# An antibody Fv against Caulobacter ParE

The starting design is an antibody Fv that sits with both chains against the plasmid stabilization protein ParE from Caulobacter.

Target: MGFRLSRKADEDIIRLYVEGAGQFGEAQAERYYADLRRTLSVLAAYPFAAREHTELRPPVRIHPFRSHIIVYVVDGEDILILRVRHALEDWQRDPR

Starting design: VH: QITLKESGPTLVKPTQTLTLTCTVSGFSLTESAIHWIRQPPGKALEWLGVIFLKGKTKYNAAFMSRLTITKDNSKNQVVLTMNNMDPVDTATYYCARYVVFIRALDYWGQGTLVTVSS VL: DIQMTQSPSSLSASVGDRVTITCKASQDIYDDLAWYQQKPGKAPKLLIYDADDRHTGVPDRFSGSGYGTDFTFTISSLQPEDIATYFCQQSYSSSFTFGQGTKLEIK

A model of the two together, with the target as the first chain:
Amino acid sequence: MGFRLSRKADEDIIRLYVEGAGQFGEAQAERYYADLRRTLSVLAAYPFAAREHTELRPPVRIHPFRSHIIVYVVDGEDILILRVRHALEDWQRDPR
Amino acid sequence: QITLKESGPTLVKPTQTLTLTCTVSGFSLTESAIHWIRQPPGKALEWLGVIFLKGKTKYNAAFMSRLTITKDNSKNQVVLTMNNMDPVDTATYYCARYVVFIRALDYWGQGTLVTVSS
Amino acid sequence: DIQMTQSPSSLSASVGDRVTITCKASQDIYDDLAWYQQKPGKAPKLLIYDADDRHTGVPDRFSGSGYGTDFTFTISSLQPEDIATYFCQQSYSSSFTFGQGTKLEIK
């Protein structure tokens, strides 16, 4: 059981890194990215831990990660990461 | 079934305070932010403000001096208060649900027309 | 504030035509862009979120594309029930702004 990134998830991670490196420096951005990748591997191992939101098509699962949310679906033997996006609630006061 | 419904007076006089209530059903106000948007007759949509999950608010700078948004999670109600109404504030007022994982207003109330005249 | 400039402001097309509406943001908003349909006397209805994702129940003829500042909304084969005004809206900032709208009419 592994994980795959959608095109939009790839773009989200690039945006996250670039914004983080600009605001906190490359060393912090690299640590944040390493922690994110570790979290994605944990989600692949426990794909059903997060609640499924059936109000969208297809239904999605959402897992918080620091100041971001990870949006994914179970896709056969893997999980597919659809988005990694900044939480809008007060995110500009919490510059992670 | 997710619904939002605006209620309140449909006619106010200039200088009076408008109070509108948005009553929600099918979701919790602890899970979604609520935005207020208005539309003057024949004109574009105009964002007024938002109340977030934990009760923090943000307002359009053009209205912030006379606009207050509050909520009561247990009553499923969000309240818009707008002071010192003027005829140019005549519009249909909407409340709408925001869901962070799609970053859009996925459900809107049917709207209520508020006319401001003498 | 982030300005959203929509074009054209109005257009007229025949049933079966491909219709294209554009929206330009005054700054990079990535894919934080939604499209709404508003029929006369009704509330707006969400059609597209995240620039190109259809909301639940939205017919396949509606689509969106774009990233950054330039976005496109397309109706692949216009139907009579598509008479409406269409709006783009940025959600990059929590201070939302809307395009001025495009009024679509059937010839």

Every structure and outcome here comes from computation, with nothing measured at the bench. Numbering runs sequentially along each chain, without an antibody scheme.

Light-chain D31, D32, D50, D52 and D53 face a basic patch formed by the target's helical R7, K8 and R15 and strand residues R83 and R85. The third heavy-chain loop lies across target L56, I62 and L88, while the second meets target E89.

## Step 1: heavy-chain K54L, light-chain D50H/S91T

With heavy-chain K54L and light-chain D50H/S91T, the Fv is predicted to bind far less strongly than the start. Light-chain D50 forms salt bridges with target R83 and R85, which histidine would probably forfeit. The variant cannot be placed reliably, however, and any of the substitutions could contribute.

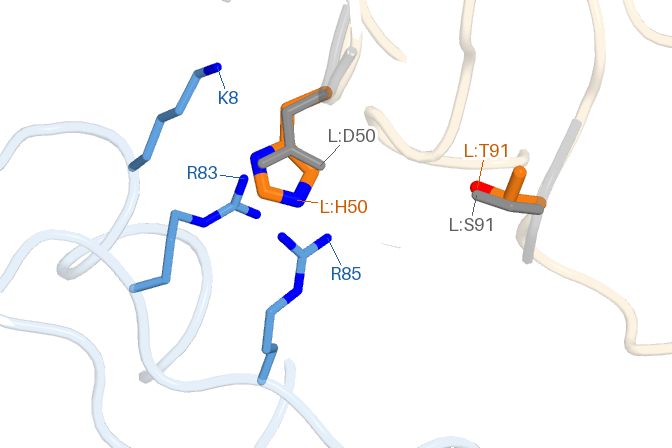
Light-chain D50H/S91T is laid onto the earlier pose near target K8, R83 and R85, with old side chains gray, new ones orange and target residues blue. These views use one predicted model apiece and draw its polar contacts as dashes; only those that persist from model to model count as bonds in the text.

## Step 2: light-chain Y30E/D31Y

The binder bearing light-chain Y30E/D31Y underperforms the current lead, still the start, in prediction. It gives up a tyrosine that rests against target R15 and hydrogen-bonds to E19, and an aspartate paired with target R83. The new pose is too uncertain to interpret.

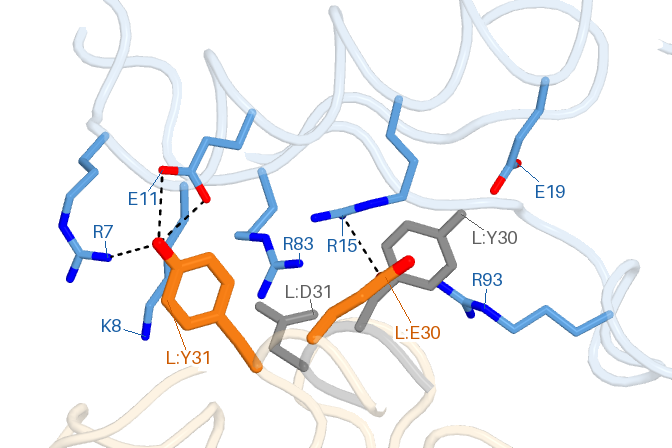
Light-chain Y30E/D31Y is shown with target R15, E19, R83 and their neighbours.

## Step 3: heavy-chain F52L/V100Q

Next is heavy-chain F52L/V100Q, and the result is a tighter predicted binder. Where the phenylalanine met only target E89, leucine also reaches L88 and W91. Glutamine keeps the valine's contact with target L88, adds I69 and A87, and hydrogen-bonds to the L88 backbone. Either may account for the gain, and both carry forward.

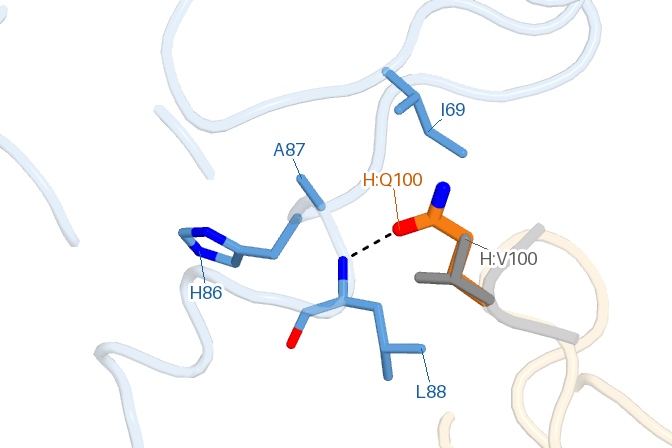
Heavy-chain V100Q is shown with target I69, H86, A87 and L88.

## Step 4: heavy-chain H35A/K56R

Consider heavy-chain H35A/K56R. It leaves predicted binding about the same. Position 35 makes no lasting target contact either way. The arginine hydrogen-bonds to the backbone of target E89, which lysine only grazed, but with no net benefit the pair is dropped.

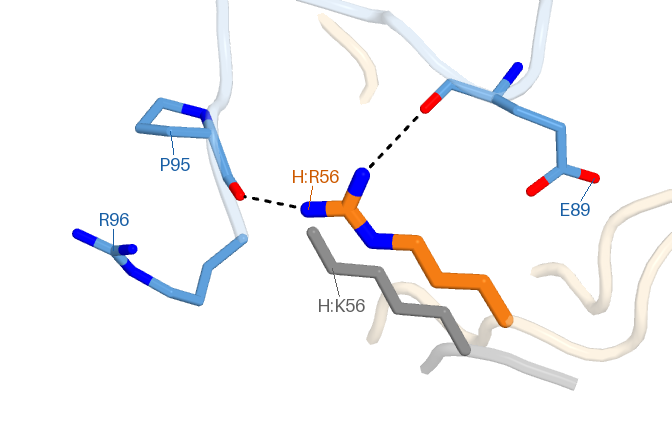
Heavy-chain K56R is shown with target E89, P95 and R96.

## Step 5: heavy-chain Y98Q

Given heavy-chain Y98Q, the Fv is expected to bind more strongly. Glutamine keeps the contact with target L88 and adds W91, which heavy-chain R103 now also touches, although heavy-chain Q100 loses its backbone hydrogen bond. Removing the ring plausibly lets the loop settle around the tryptophan. This becomes the current lead.

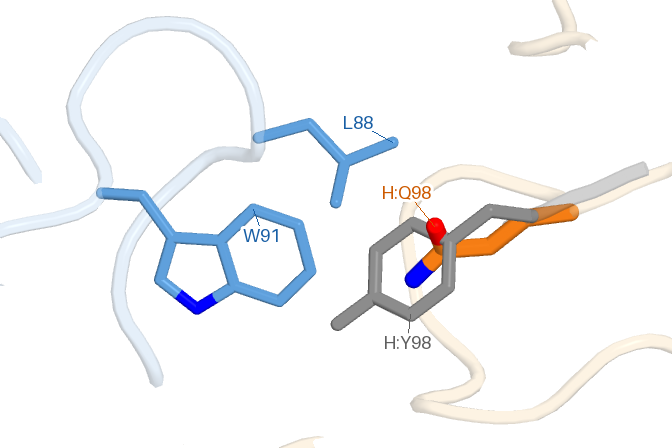
Heavy-chain Y98Q is shown with target L88 and W91.

## Step 6: light-chain D53E

The light-chain D53E variant performs like the current lead in the model. Both acids pair with target K8, so this flexible lysine seems to accept either length. The aspartate stays.

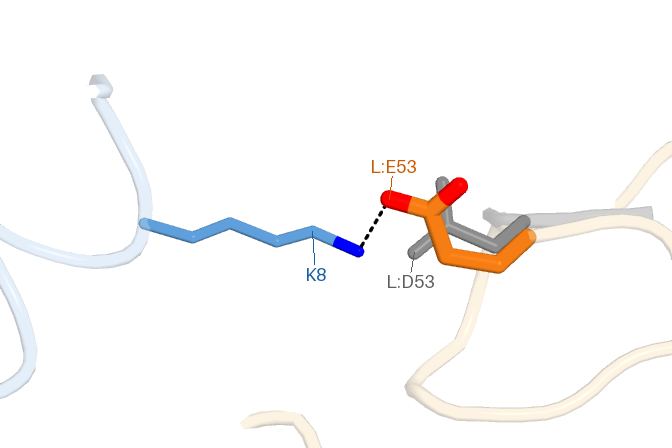
Light-chain D53E is shown with target K8.

## Step 7: heavy-chain E31D/K58N

Here the substitutions are heavy-chain E31D/K58N, and predicted binding is about as tight as before. Either acid at position 31 pairs with target R51. Asparagine loses the lysine's salt bridge to target D94, suggesting that this bridge is dispensable. Neither is kept.

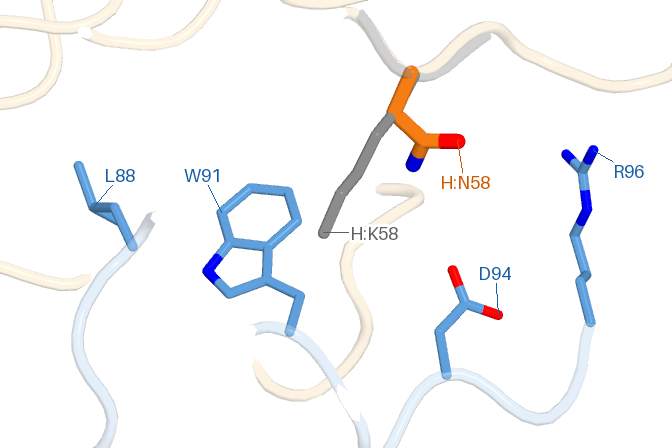
Heavy-chain K58N is shown with target L88, W91, D94 and R96.

## Step 8: heavy-chain T57I/Q100L, light-chain Y30W

Take heavy-chain T57I/Q100L with light-chain Y30W. Together they make little difference to computed binding. Heavy-chain position 57 stays off the target, and the leucine trades target I69 and L88 for I62. Tryptophan retains target R15 and adds V18 and a hydrogen bond to E19. Gains and losses may cancel, and the current lead stands.

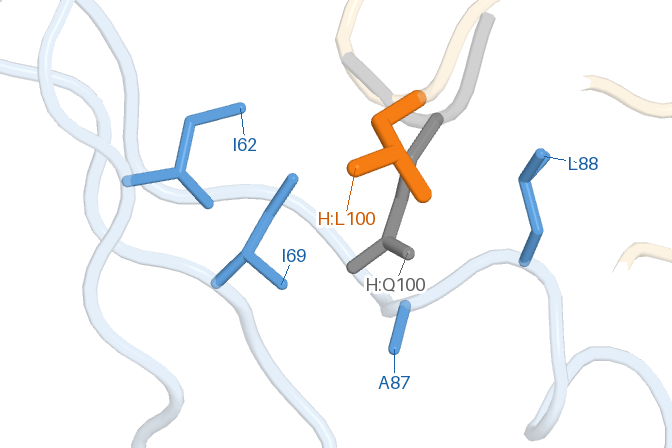
Heavy-chain Q100L is shown with target I62, I69, A87 and L88.

## Step 9: light-chain Y30D/D31N

If the Fv takes light-chain Y30D/D31N, it is predicted to bind less strongly. The new aspartate pairs with target R15 and R93, while asparagine loses the bridge to target R83. The added ion pairs apparently cannot repay the loss of the ring, that bridge, or both.

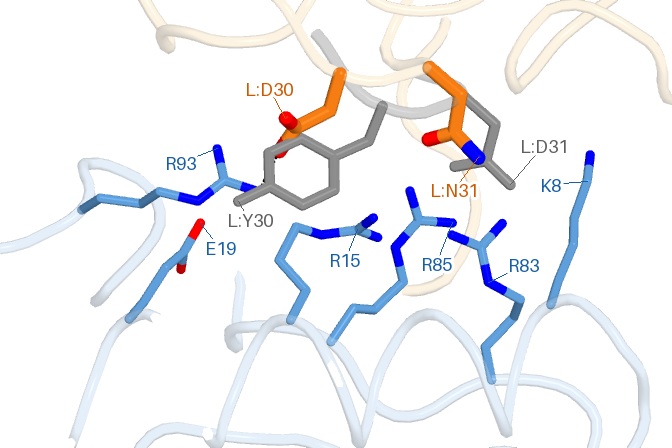
Light-chain Y30D/D31N is shown with target R15, R83, R93 and their neighbours.

## Step 10: light-chain Y30W/D52Y

The binder carrying light-chain Y30W/D52Y is modelled to underperform the current lead. Tryptophan repeats its step 8 contacts. Tyrosine merely leans on target K8 where aspartate bridged R7 and K8, and light-chain D31 loses its pairing with target R83. The missing charge is the likelier cause, though it is not isolated.

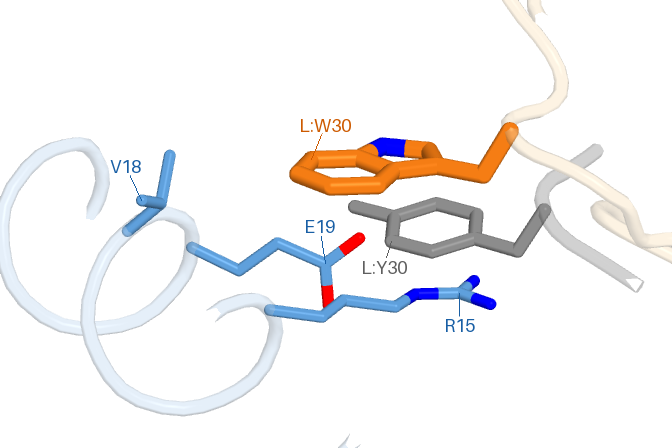
Light-chain Y30W is shown with target R15, V18 and E19.

## Step 11: light-chain Y49V

Now comes light-chain Y49V, which gives a looser predicted binder. This framework tyrosine only brushes target L56, and valine makes no lasting contact. So small a loss hardly explains the result; perhaps the ring supports the neighbouring loops.

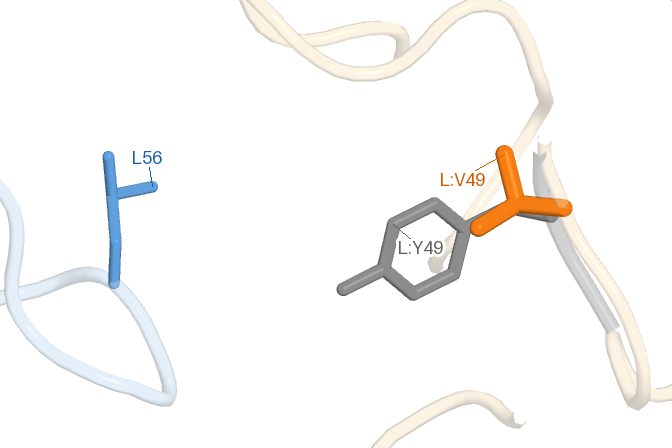
Light-chain Y49V is shown with target L56.

## Step 12: heavy-chain K54Q, light-chain S94K

Turn to heavy-chain K54Q with light-chain S94K. Predicted binding is essentially unchanged. Glutamine preserves the contacts with target E89, including a backbone hydrogen bond that needs no charge. The new lysine keeps target W91 and reaches D94 without evident profit, so neither is retained.

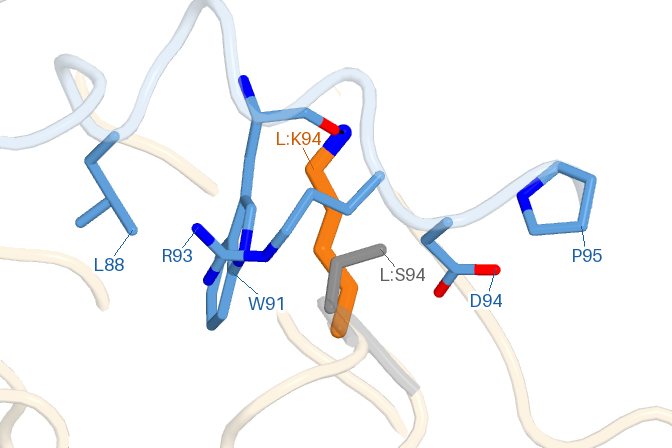
Light-chain S94K is shown with target W91, D94 and their neighbours.

## Step 13: heavy-chain Y59R/F101T/I102V

With heavy-chain Y59R/F101T/I102V, the Fv is predicted to bind more strongly. Threonine sits against target I62 and V71, whereas phenylalanine met L56 and V71 and made a backbone hydrogen bond to R85. Heavy-chain V99 takes over target L56 from position 102, and position 59 remains out of contact. Smaller side chains may fit these hydrophobic strands better, but no substitution can be credited alone. All three enter the current lead.

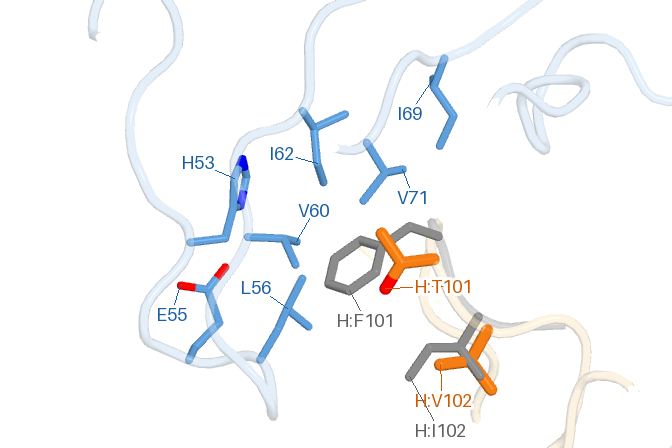
Heavy-chain F101T/I102V is shown with target L56, I62, V71 and their neighbours.

## Step 14: heavy-chain Q100W/R103D, light-chain S94L

The variant bearing heavy-chain Q100W/R103D and light-chain S94L falls far below the current lead in prediction. Aspartate gains a salt bridge to target R85, but the arginine's hydrogen bond to the target H86 backbone goes. Light-chain D32 also loses its bridge to R85, perhaps through competition between the acids. Tryptophan lies against target I62 and I69, while light-chain positions 94 and 96 both lose target W91. The blame may be shared.

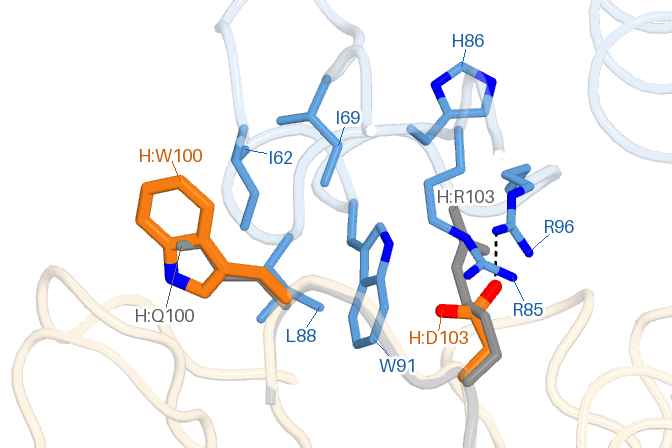
Heavy-chain Q100W/R103D is shown with target I62, I69, R85, H86 and their neighbours.

## Step 15: light-chain D31G

This time it is light-chain D31G, and the Fv is predicted to bind about as tightly. Glycine removes both the bridge to target R83 and the close approach to acidic target E11 and D12, so attraction and repulsion may have been balanced. The current lead is unchanged.

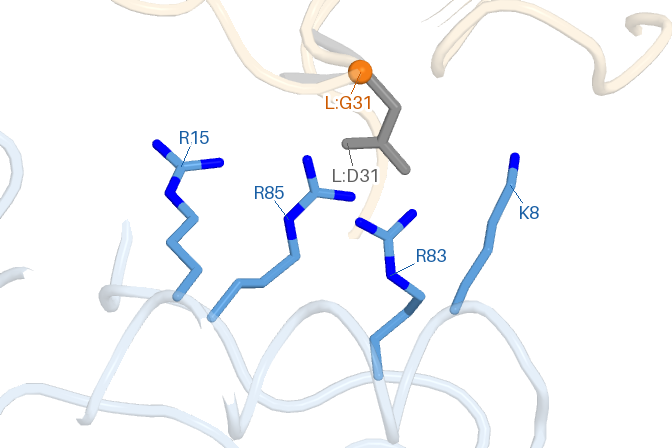
Light-chain D31G is shown with target K8, R15, R83 and R85.

## Step 16: heavy-chain R103M, light-chain D53W

Consider heavy-chain R103M with light-chain D53W. The pair hurts modelled binding. Methionine touches target R85 and W91 but cannot donate the arginine's hydrogen bond to H86. Tryptophan exchanges a salt bridge with target K8 for contact with R83. Either polar loss could matter.

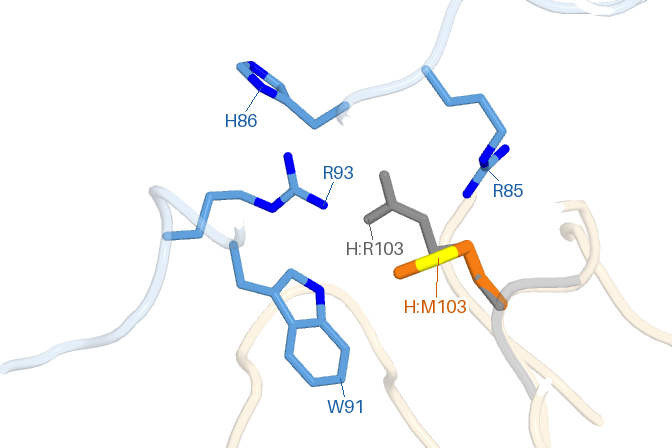
Heavy-chain R103M is shown with target R85, H86, W91 and R93.

## Step 17: light-chain D31W

Given light-chain D31W, the Fv is expected to bind less strongly. The ring lies against target K8 and E11, the bridge to target R83 goes, and light-chain Y92 loses target R15. Since glycine gives up the same bridge harmlessly, bulk is the more plausible problem.

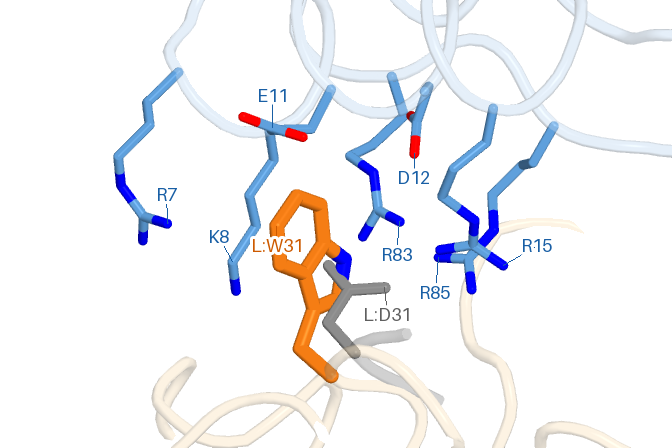
Light-chain D31W is shown with target K8, E11, R15, R83 and their neighbours.

## The final design and what ParE wants

The best design is that of step 13, carrying heavy-chain F52L/Y59R/Y98Q/V100Q/F101T/I102V and the original light chain. It is predicted to bind far better than the start, with a confidently modelled interface.

Final design: VH: QITLKESGPTLVKPTQTLTLTCTVSGFSLTESAIHWIRQPPGKALEWLGVILLKGKTKRNAAFMSRLTITKDNSKNQVVLTMNNMDPVDTATYYCARQVQTVRALDYWGQGTLVTVSS VL: DIQMTQSPSSLSASVGDRVTITCKASQDIYDDLAWYQQKPGKAPKLLIYDADDRHTGVPDRFSGSGYGTDFTFTISSLQPEDIATYFCQQSYSSSFTFGQGTKLEIK

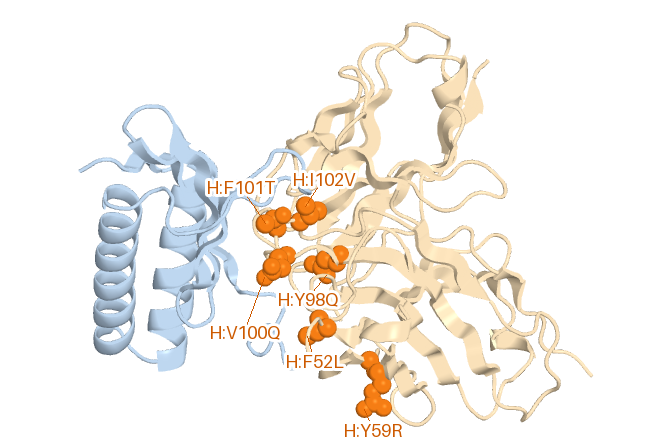
The whole final complex is shown with the target pale blue, the binder pale orange and side chains that differ from the start as orange spheres.

Against the target's basic patch, the predictions favor acids at light-chain 32, 50, 52 and 53, with glutamate also acceptable at 53. They favor an aromatic at light-chain 30 beside target R15, and tyrosine at light-chain 49.

Over target L56, I62, V71, L88 and W91, they favor modestly sized side chains: heavy-chain L52, Q98, V99, Q100 and T101, of which only Q98 shows a benefit in isolation. Heavy-chain R103, which bonds to the target backbone, appears worth keeping despite nearby positive charges.

They argue against bulk at light-chain 31, against exchanging the second light-chain loop's acids for rings, and against adding a salt bridge at the expense of existing contacts. Most of these preferences rest on combined substitutions, so the assignments to single positions remain inferences.